The starting design is a nanobody, a single antibody domain, set against an antibiotic biosynthesis monooxygenase from Pseudoroseomonas.

Target: MLHVIAEFTARPGQEEALRQALEEVLAPTRAEDGCHEYTLLGDAARPGHLILRETWRDDAALDAHFGQPHMKRLIARFDALLAAPPAIHRLRELG

Starting design: EVQLVESGGGVVQPGGSLRLSCVASRIRSDLQYMAWYRQTPGNQRDWLATISLESSTMYADSVKGRFTVSRDNAKNTVYLQMNSLRPEDTALYYCRDLLRGYWGQGTLVTVSS

In silico complex, binder last:
Amino acid sequence: MLHVIAEFTARPGQEEALRQALEEVLAPTRAEDGCHEYTLLGDAARPGHLILRETWRDDAALDAHFGQPHMKRLIARFDALLAAPPAIHRLRELG
Amino acid sequence: EVQLVESGGGVVQPGGSLRLSCVASRIRSDLQYMAWYRQTPGNQRDWLATISLESSTMYADSVKGRFTVSRDNAKNTVYLQMNSLRPEDTALYYCRDLLRGYWGQGTLVTVSS
């Protein structure tokens, strides 16, 4: 079981556009083989800081996810939407 | 397993240019979402530039207009062209696979007269 926290920081003025772009990938990602959880969260203290909380079968399932058409389209929009690169944390459960 | 190897670092005078390379080996990574960072002693690694598989790019304000990131997918290589180099660009330069989290070992750039 692979846990993931992915953090995204919107460019000023792109907060809603980033939210919508991430929302568009929720359903197709949840349908992928090996996706157990894919939840979009907003940071209550920072409106333009969005987080995906994810659970995947393993690293291979997550790597295959980045190759899906919906993800390729999302990644192509990052330069217009993000102020900095996304931070993707691959985690294992300790407790 | 992804292995990233940077090269092209060296000593150059202020105002000079260098081209760094980052080669992915042993895994057919498409280098889907790659970045360059640099680090000076005692500091965190600073993001410089990002390039997607479709060659969409982002740049940190500190290097915009002077540095250009590019890619050659046939060679599994990403490049950083650094122009108008300044002494403050002296650092260890790293490439990173942003999706998988891998780092290279770094290549040293020294800008001094």

Numbering runs sequentially along each chain, not by an antibody scheme. Every structure and binding outcome here comes from computation rather than experiment.

In CDR1, the binder's Gln32 meets the target's Phe66, and Tyr33 lies against Ile75, Phe78 and Pro86. Framework Trp47 and CDR2's Met58 cover the target loop around Ala84 and Pro85, while Ser56 hydrogen-bonds to the target's Asp79. CDR3 reaches the target's Pro85, Phe66, Arg90 and Asp63. All mutations are in the binder, and each mutant is compared with the working design, the best so far.

## Mutant 1: Y33K

Tyr33 rests on the target's Ile75, Phe78 and Pro86. With lysine, predicted engagement fades sharply. No reliable pose emerges, plausibly because this nonpolar patch cannot compensate a buried charge.

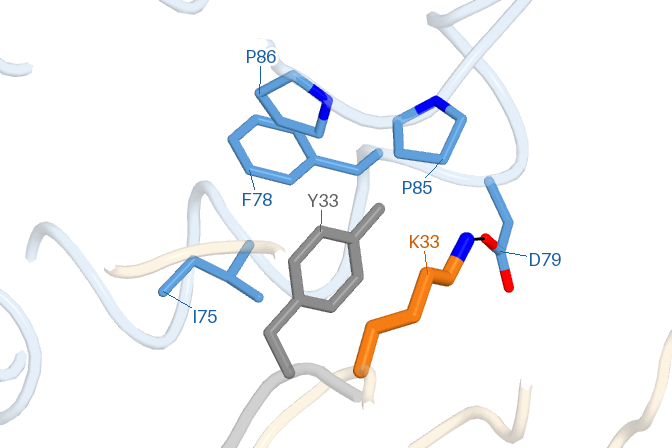
Y33K near the target's Ile75, Phe78 and Pro86, with the old side chain gray, the new one orange and target residues blue. These views use one predicted model apiece and draw its polar contacts as dashes; the text goes by what most predictions agree on, which may be fewer bonds.

## Mutant 2: L99I

Leu99 touches the target's Phe66, and its backbone hydrogen-bonds to Arg90. The mutant is predicted to be looser than the working design. Isoleucine reaches Phe66, Ile75 and Phe78 but loses that bond; branching near the backbone may seat the loop less well.

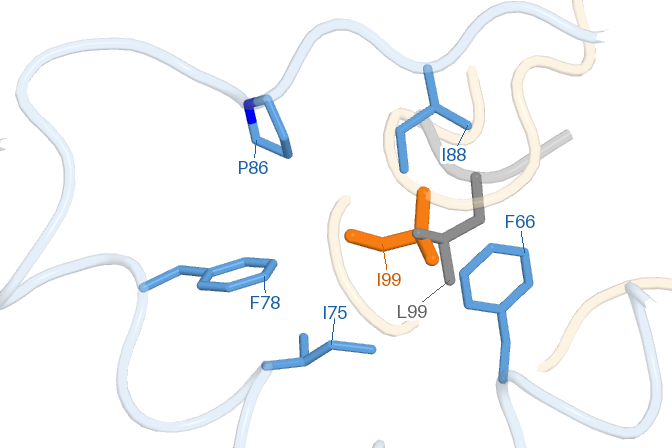
L99I beside the target's Phe66, Ile75 and Phe78.

## Mutant 3: S52F

Ser52 grazes the target's Ile75. With phenylalanine, the modelled grip is about the same. The ring meets Ile75 and Phe78, and the binder's Glu54 pairs with the target's Lys72, but Gln32 leaves Phe66, so gains and losses may cancel.

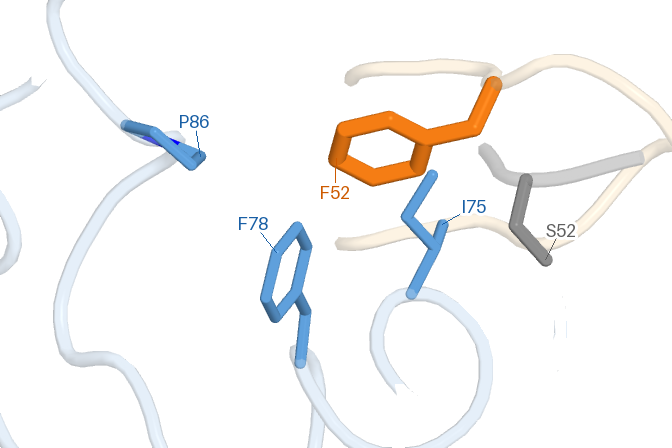
S52F beside the target's Ile75 and Phe78.

## Mutant 4: E54K

Glu54 only brushes the target's Ala76. Engagement is predicted to fall steeply with lysine, which touches just as little. The charge reversal may be costly because the target's Lys72 is within reach.

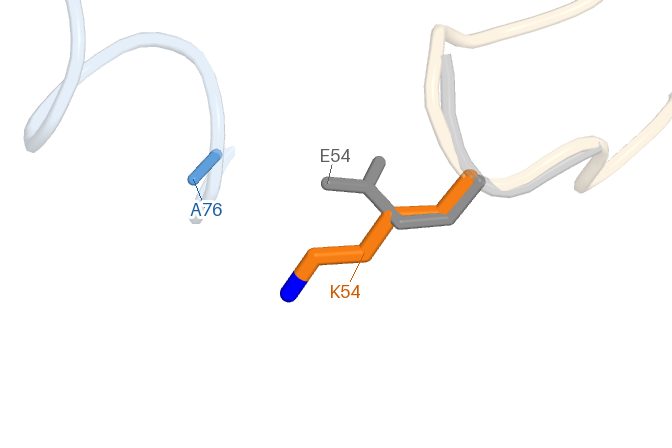
E54K near the target's Ala76, with the old binder overlaid on the new pose.

## Mutant 5: R100N

Arg100 forms a salt bridge with the target's Asp63. The mutant's predicted binding is indistinguishable from the working design's. Asparagine gives up the bridge and merely skims Arg90, suggesting that the ion pair contributes little overall.

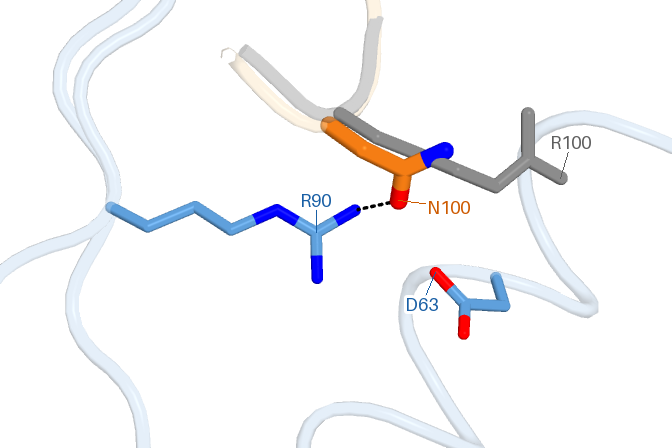
R100N near the target's Asp63 and Arg90.

## Mutant 6: Y33F and L98R

Tyr33 covers the target's Ile75, Phe78 and Pro86, while Leu98 touches Pro85. The expected grip is far looser, and no dependable pose is found. Either the lost hydroxyl or the new charge beside proline could be responsible.

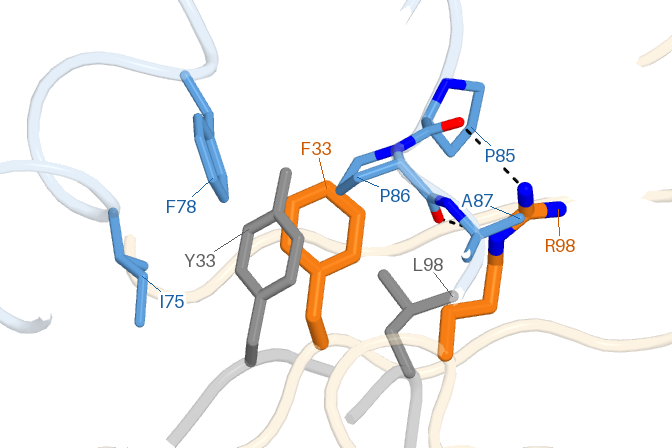
Y33F and L98R near the target's Ile75, Phe78, Pro85 and Pro86.

## Mutant 7: Y33N

Asparagine replaces the ring lying on the target's Ile75, Phe78 and Pro86. Predicted engagement drops greatly. Asn33 hardly reaches Ile75, and the binder's Gln32 loses Phe66. A short, polar side chain apparently leaves the patch unfilled.

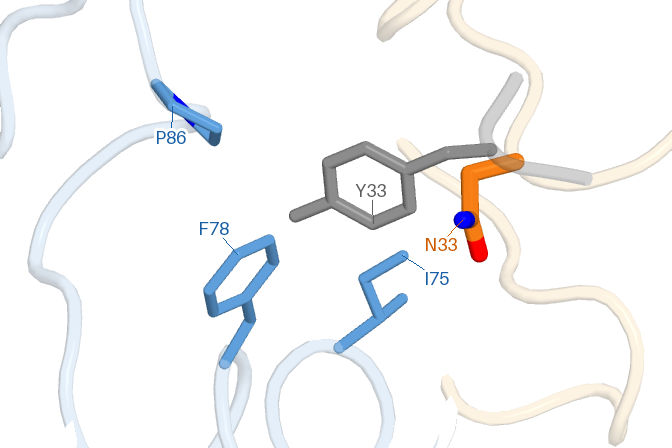
Y33N near the target's Ile75, Phe78 and Pro86.

## Mutant 8: M58K

Met58 spans the target's Asp79, Leu82, Ala84 and Pro85. This mutant is predicted to be looser than the working design. Lysine forfeits those contacts and sits close to the target's Arg11, likely trading nonpolar burial for repulsion.

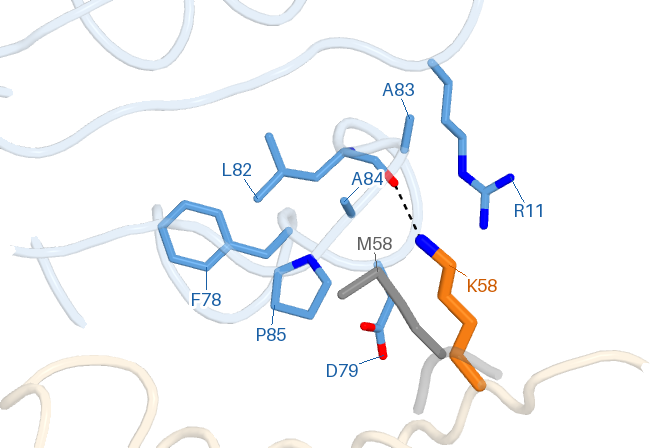
M58K among the target's Arg11, Asp79, Leu82, Ala84 and Pro85.

## Mutant 9: Q32P and L98I

Gln32 leans on the target's Phe66 and hydrogen-bonds to its backbone; Leu98 touches Pro85. The computed grip is essentially unchanged. Proline loses the bond, isoleucine keeps Pro85, and the binder's Leu99 gains the target's Ile88, perhaps in compensation.

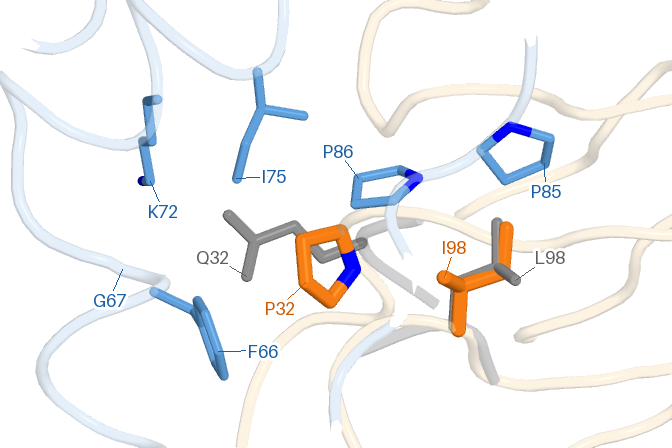
Q32P and L98I near the target's Phe66, Ile75 and Pro85.

## Mutant 10: M58Y

Met58 lies along the target's Asp79, Leu82, Ala84 and Pro85. With tyrosine, modelled engagement weakens greatly. Tyr58 hydrogen-bonds to Asp79, but the pose shifts and the binder's Trp47 leaves Pro85. The rigid ring seems not to fit where flexible methionine does.

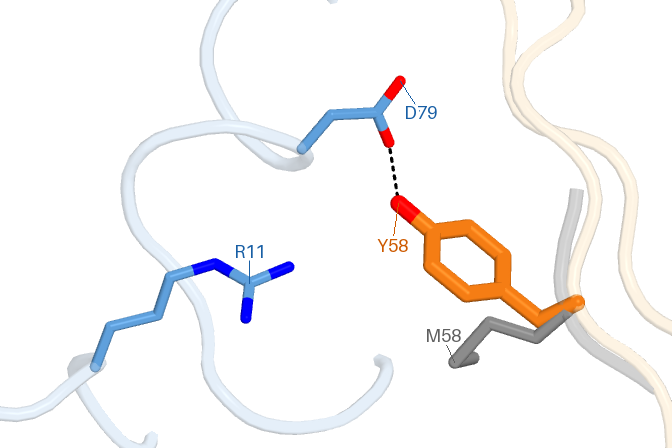
M58Y near the target's Arg11 and Asp79, with the old binder overlaid on the new pose.

## Mutant 11: T50I and L98M

Thr50 skims the target's Pro85, and Leu98 sits against it. The mutant is expected to be looser. Ile50 settles onto Pro85, while Met98 only brushes Pro85, Pro86 and Ile88. Poorer contact at 98 may outweigh the gain, though neither mutation is tested alone.

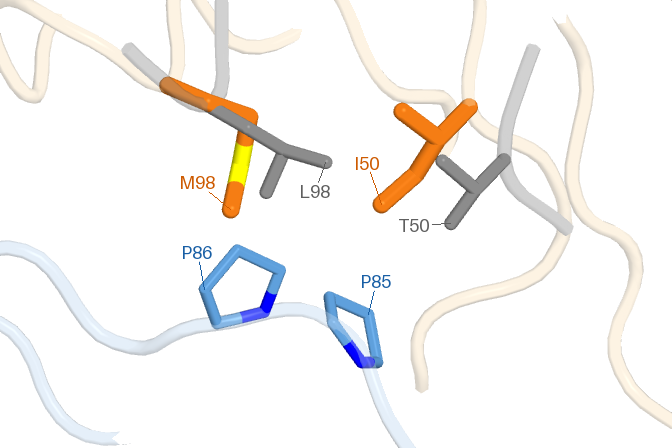
T50I and L98M beside the target's Pro85 and Pro86.

## Mutant 12: Y33W and L99F

Tyr33 contacts the target's Ile75, Phe78 and Pro86; Leu99 contacts Phe66 and Arg90. The modelled grip is neither tighter nor looser. Trp33 retains Phe78 and Pro86, and Phe99 preserves leucine's contacts, so the extra bulk appears tolerated but unrewarded.

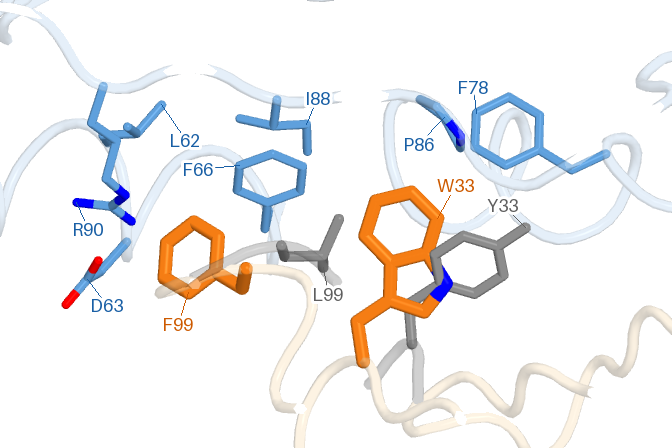
Y33W and L99F among the target's Phe66, Phe78, Pro86 and Arg90.

## Mutant 13: L99N

Leu99 lies on the target's Phe66, its backbone bonded to Arg90. With asparagine, predicted engagement strengthens, and this becomes the working design. Asn99 keeps both contacts and adds hydrogen bonds to Asp63 and Arg90, suggesting that an amide suits this charged edge. Elsewhere, the binder's Glu54 forms a salt bridge with Lys72 and Met58 gains Phe78, while Gln32 leaves Phe66.

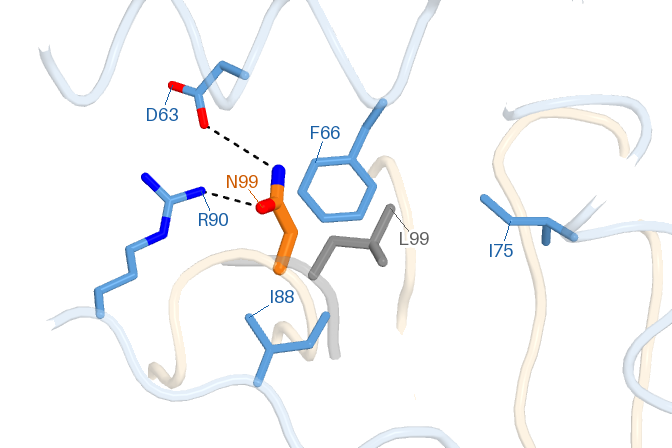
L99N among the target's Asp63, Phe66 and Arg90.

## Mutant 14: S56D

In the working design, Ser56 only grazes the target's Ala76. The mutant is expected to be tighter, and S56D is carried forward. Aspartate makes fuller contact with Ala76, although so modest a change does not clearly explain the gain.

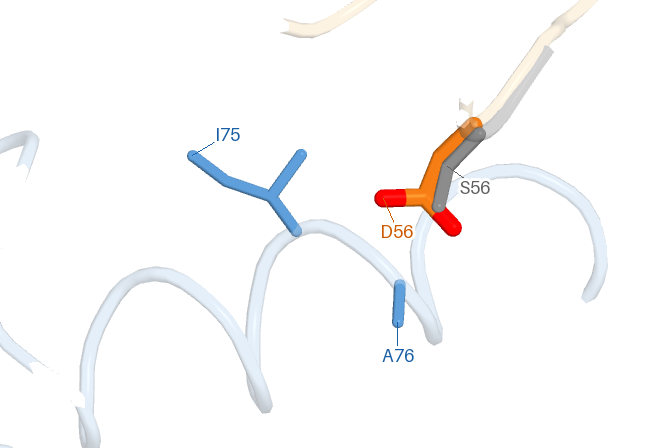
S56D beside the target's Ile75 and Ala76.

## Mutant 15: S52A

Ser52 lightly touches the target's Ile75. With alanine, the predicted grip is much looser. Ala52 touches Ile75 just as lightly, so the contacts offer no explanation. Phenylalanine was tolerated earlier, which argues against a strict need for the hydroxyl.

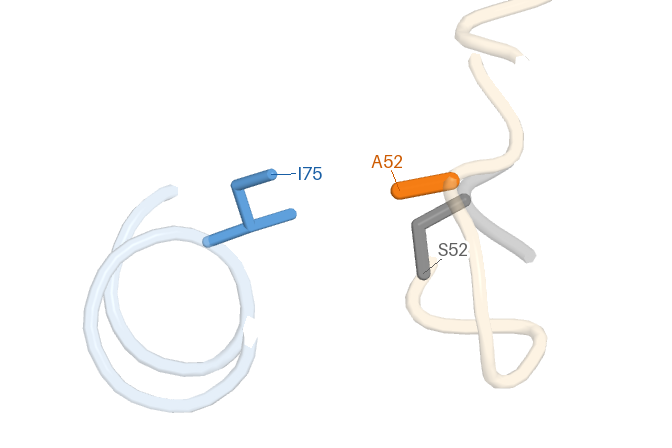
S52A beside the target's Ile75.

## Mutant 16: Q32K

Gln32 now hydrogen-bonds to the backbone of the target's Asp63. With lysine, computed engagement fades. The bond survives, leaving the cause unclear, though the added positive charge may be unwelcome.

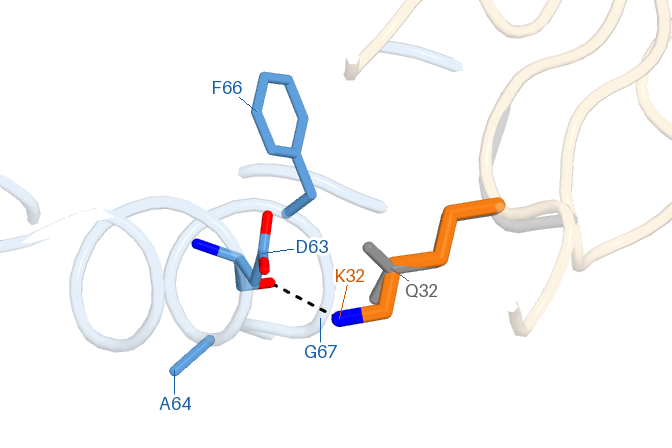
Q32K near the target's Asp63 and Phe66.

## Mutant 17: E54R

Glu54 lies against the target's Lys72 and forms a salt bridge with it. The mutant is predicted to be far looser. Arginine still touches Lys72, but attraction presumably turns to repulsion, consistent with E54K.

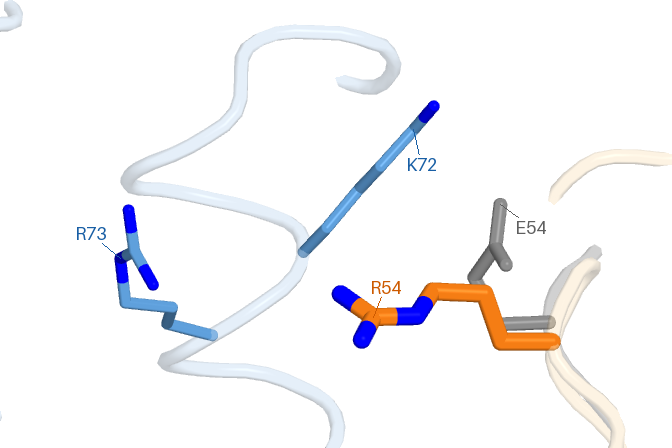
E54R near the target's Lys72 and Arg73.

## Mutant 18: Y33T and D56Q

Tyr33 rests on the target's Phe78 and Pro86, and Asp56 on Ala76. The expected grip is much weaker, with no trustworthy pose. Threonine may underfill the patch as asparagine seems to, but losing Asp56 could also contribute.

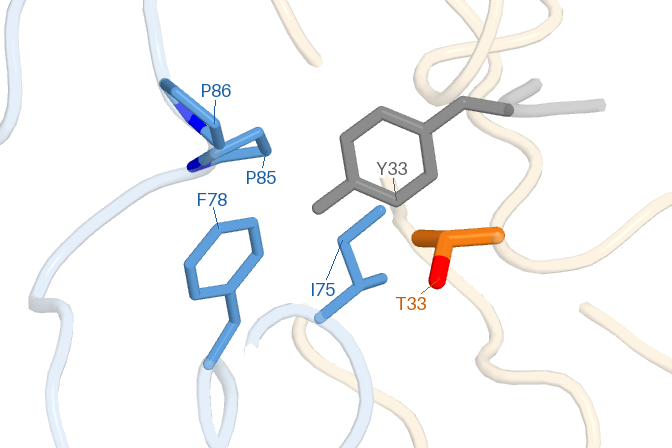
Y33T near the target's Phe78 and Pro86.

## Mutant 19: Y33M and T50V

Tyr33 touches the target's Phe78 and Pro86, while Thr50 barely reaches Pro85. Predicted engagement strengthens, and both mutations are kept. Met33 holds tyrosine's two contacts, Val50 closes onto Pro85, and the binder's Lys64 no longer lies near the target's Arg11. A better nonpolar fit is plausible, but neither mutation can be credited alone.

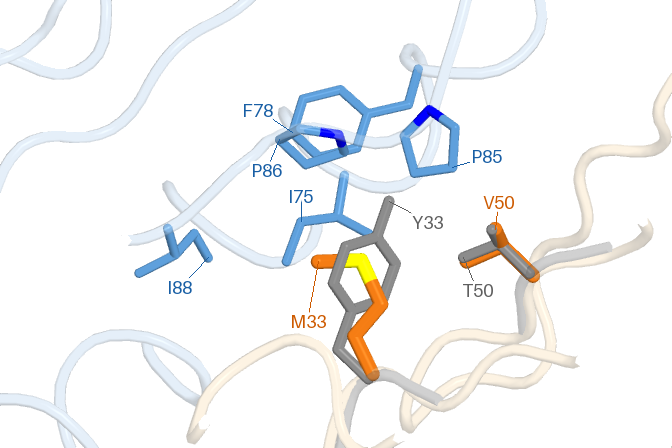
Y33M and T50V beside the target's Phe78, Pro85 and Pro86.

## What the target asks of a binder

The best design overall carries Y33M, T50V, S56D and L99N. It is predicted to bind far better than the start, and its interface is modelled with confidence.

Final design: EVQLVESGGGVVQPGGSLRLSCVASRIRSDLQMMAWYRQTPGNQRDWLAVISLESDTMYADSVKGRFTVSRDNAKNTVYLQMNSLRPEDTALYYCRDLNRGYWGQGTLVTVSS

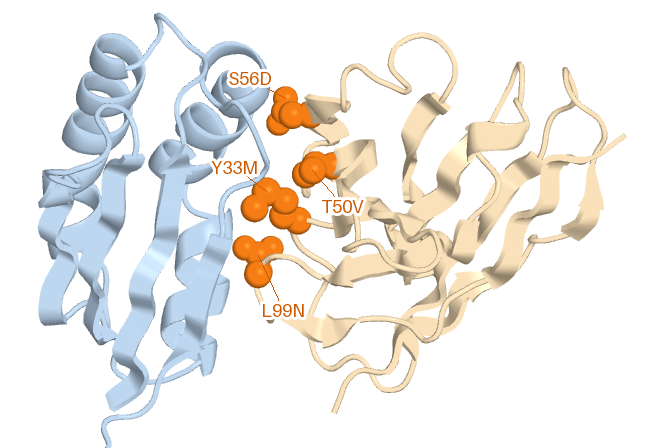
The final complex, with the target pale blue, the binder pale orange and side chains that differ from the start as orange spheres.

The predictions favor nonpolar cover over the target's Phe78, Ala84, Pro85 and Pro86, supplied by the binder's Met33, Trp47, Val50 and Met58. Position 33 does best with a sizeable, largely nonpolar side chain: tyrosine, or methionine and tryptophan in their respective pairings. Bulk alone is no guarantee, since phenylalanine fares badly alongside L98R. Position 58 prefers flexible methionine to lysine or tyrosine.

Around this core, the predictions favor matched polar groups: Glu54 opposite the target's Lys72, Asp56 against Ala76, and Asn99 at the edge formed by Asp63, Phe66 and Arg90. The final model retains Asn99's Phe66 contact and backbone bond to Arg90, though not its added hydrogen bonds. The salt bridge from the binder's Arg100 appears dispensable.

The predictions disfavor positive charge at binder positions 32, 33, 54 and 58, short polar residues at 33, isoleucine at 99 and alanine at 52.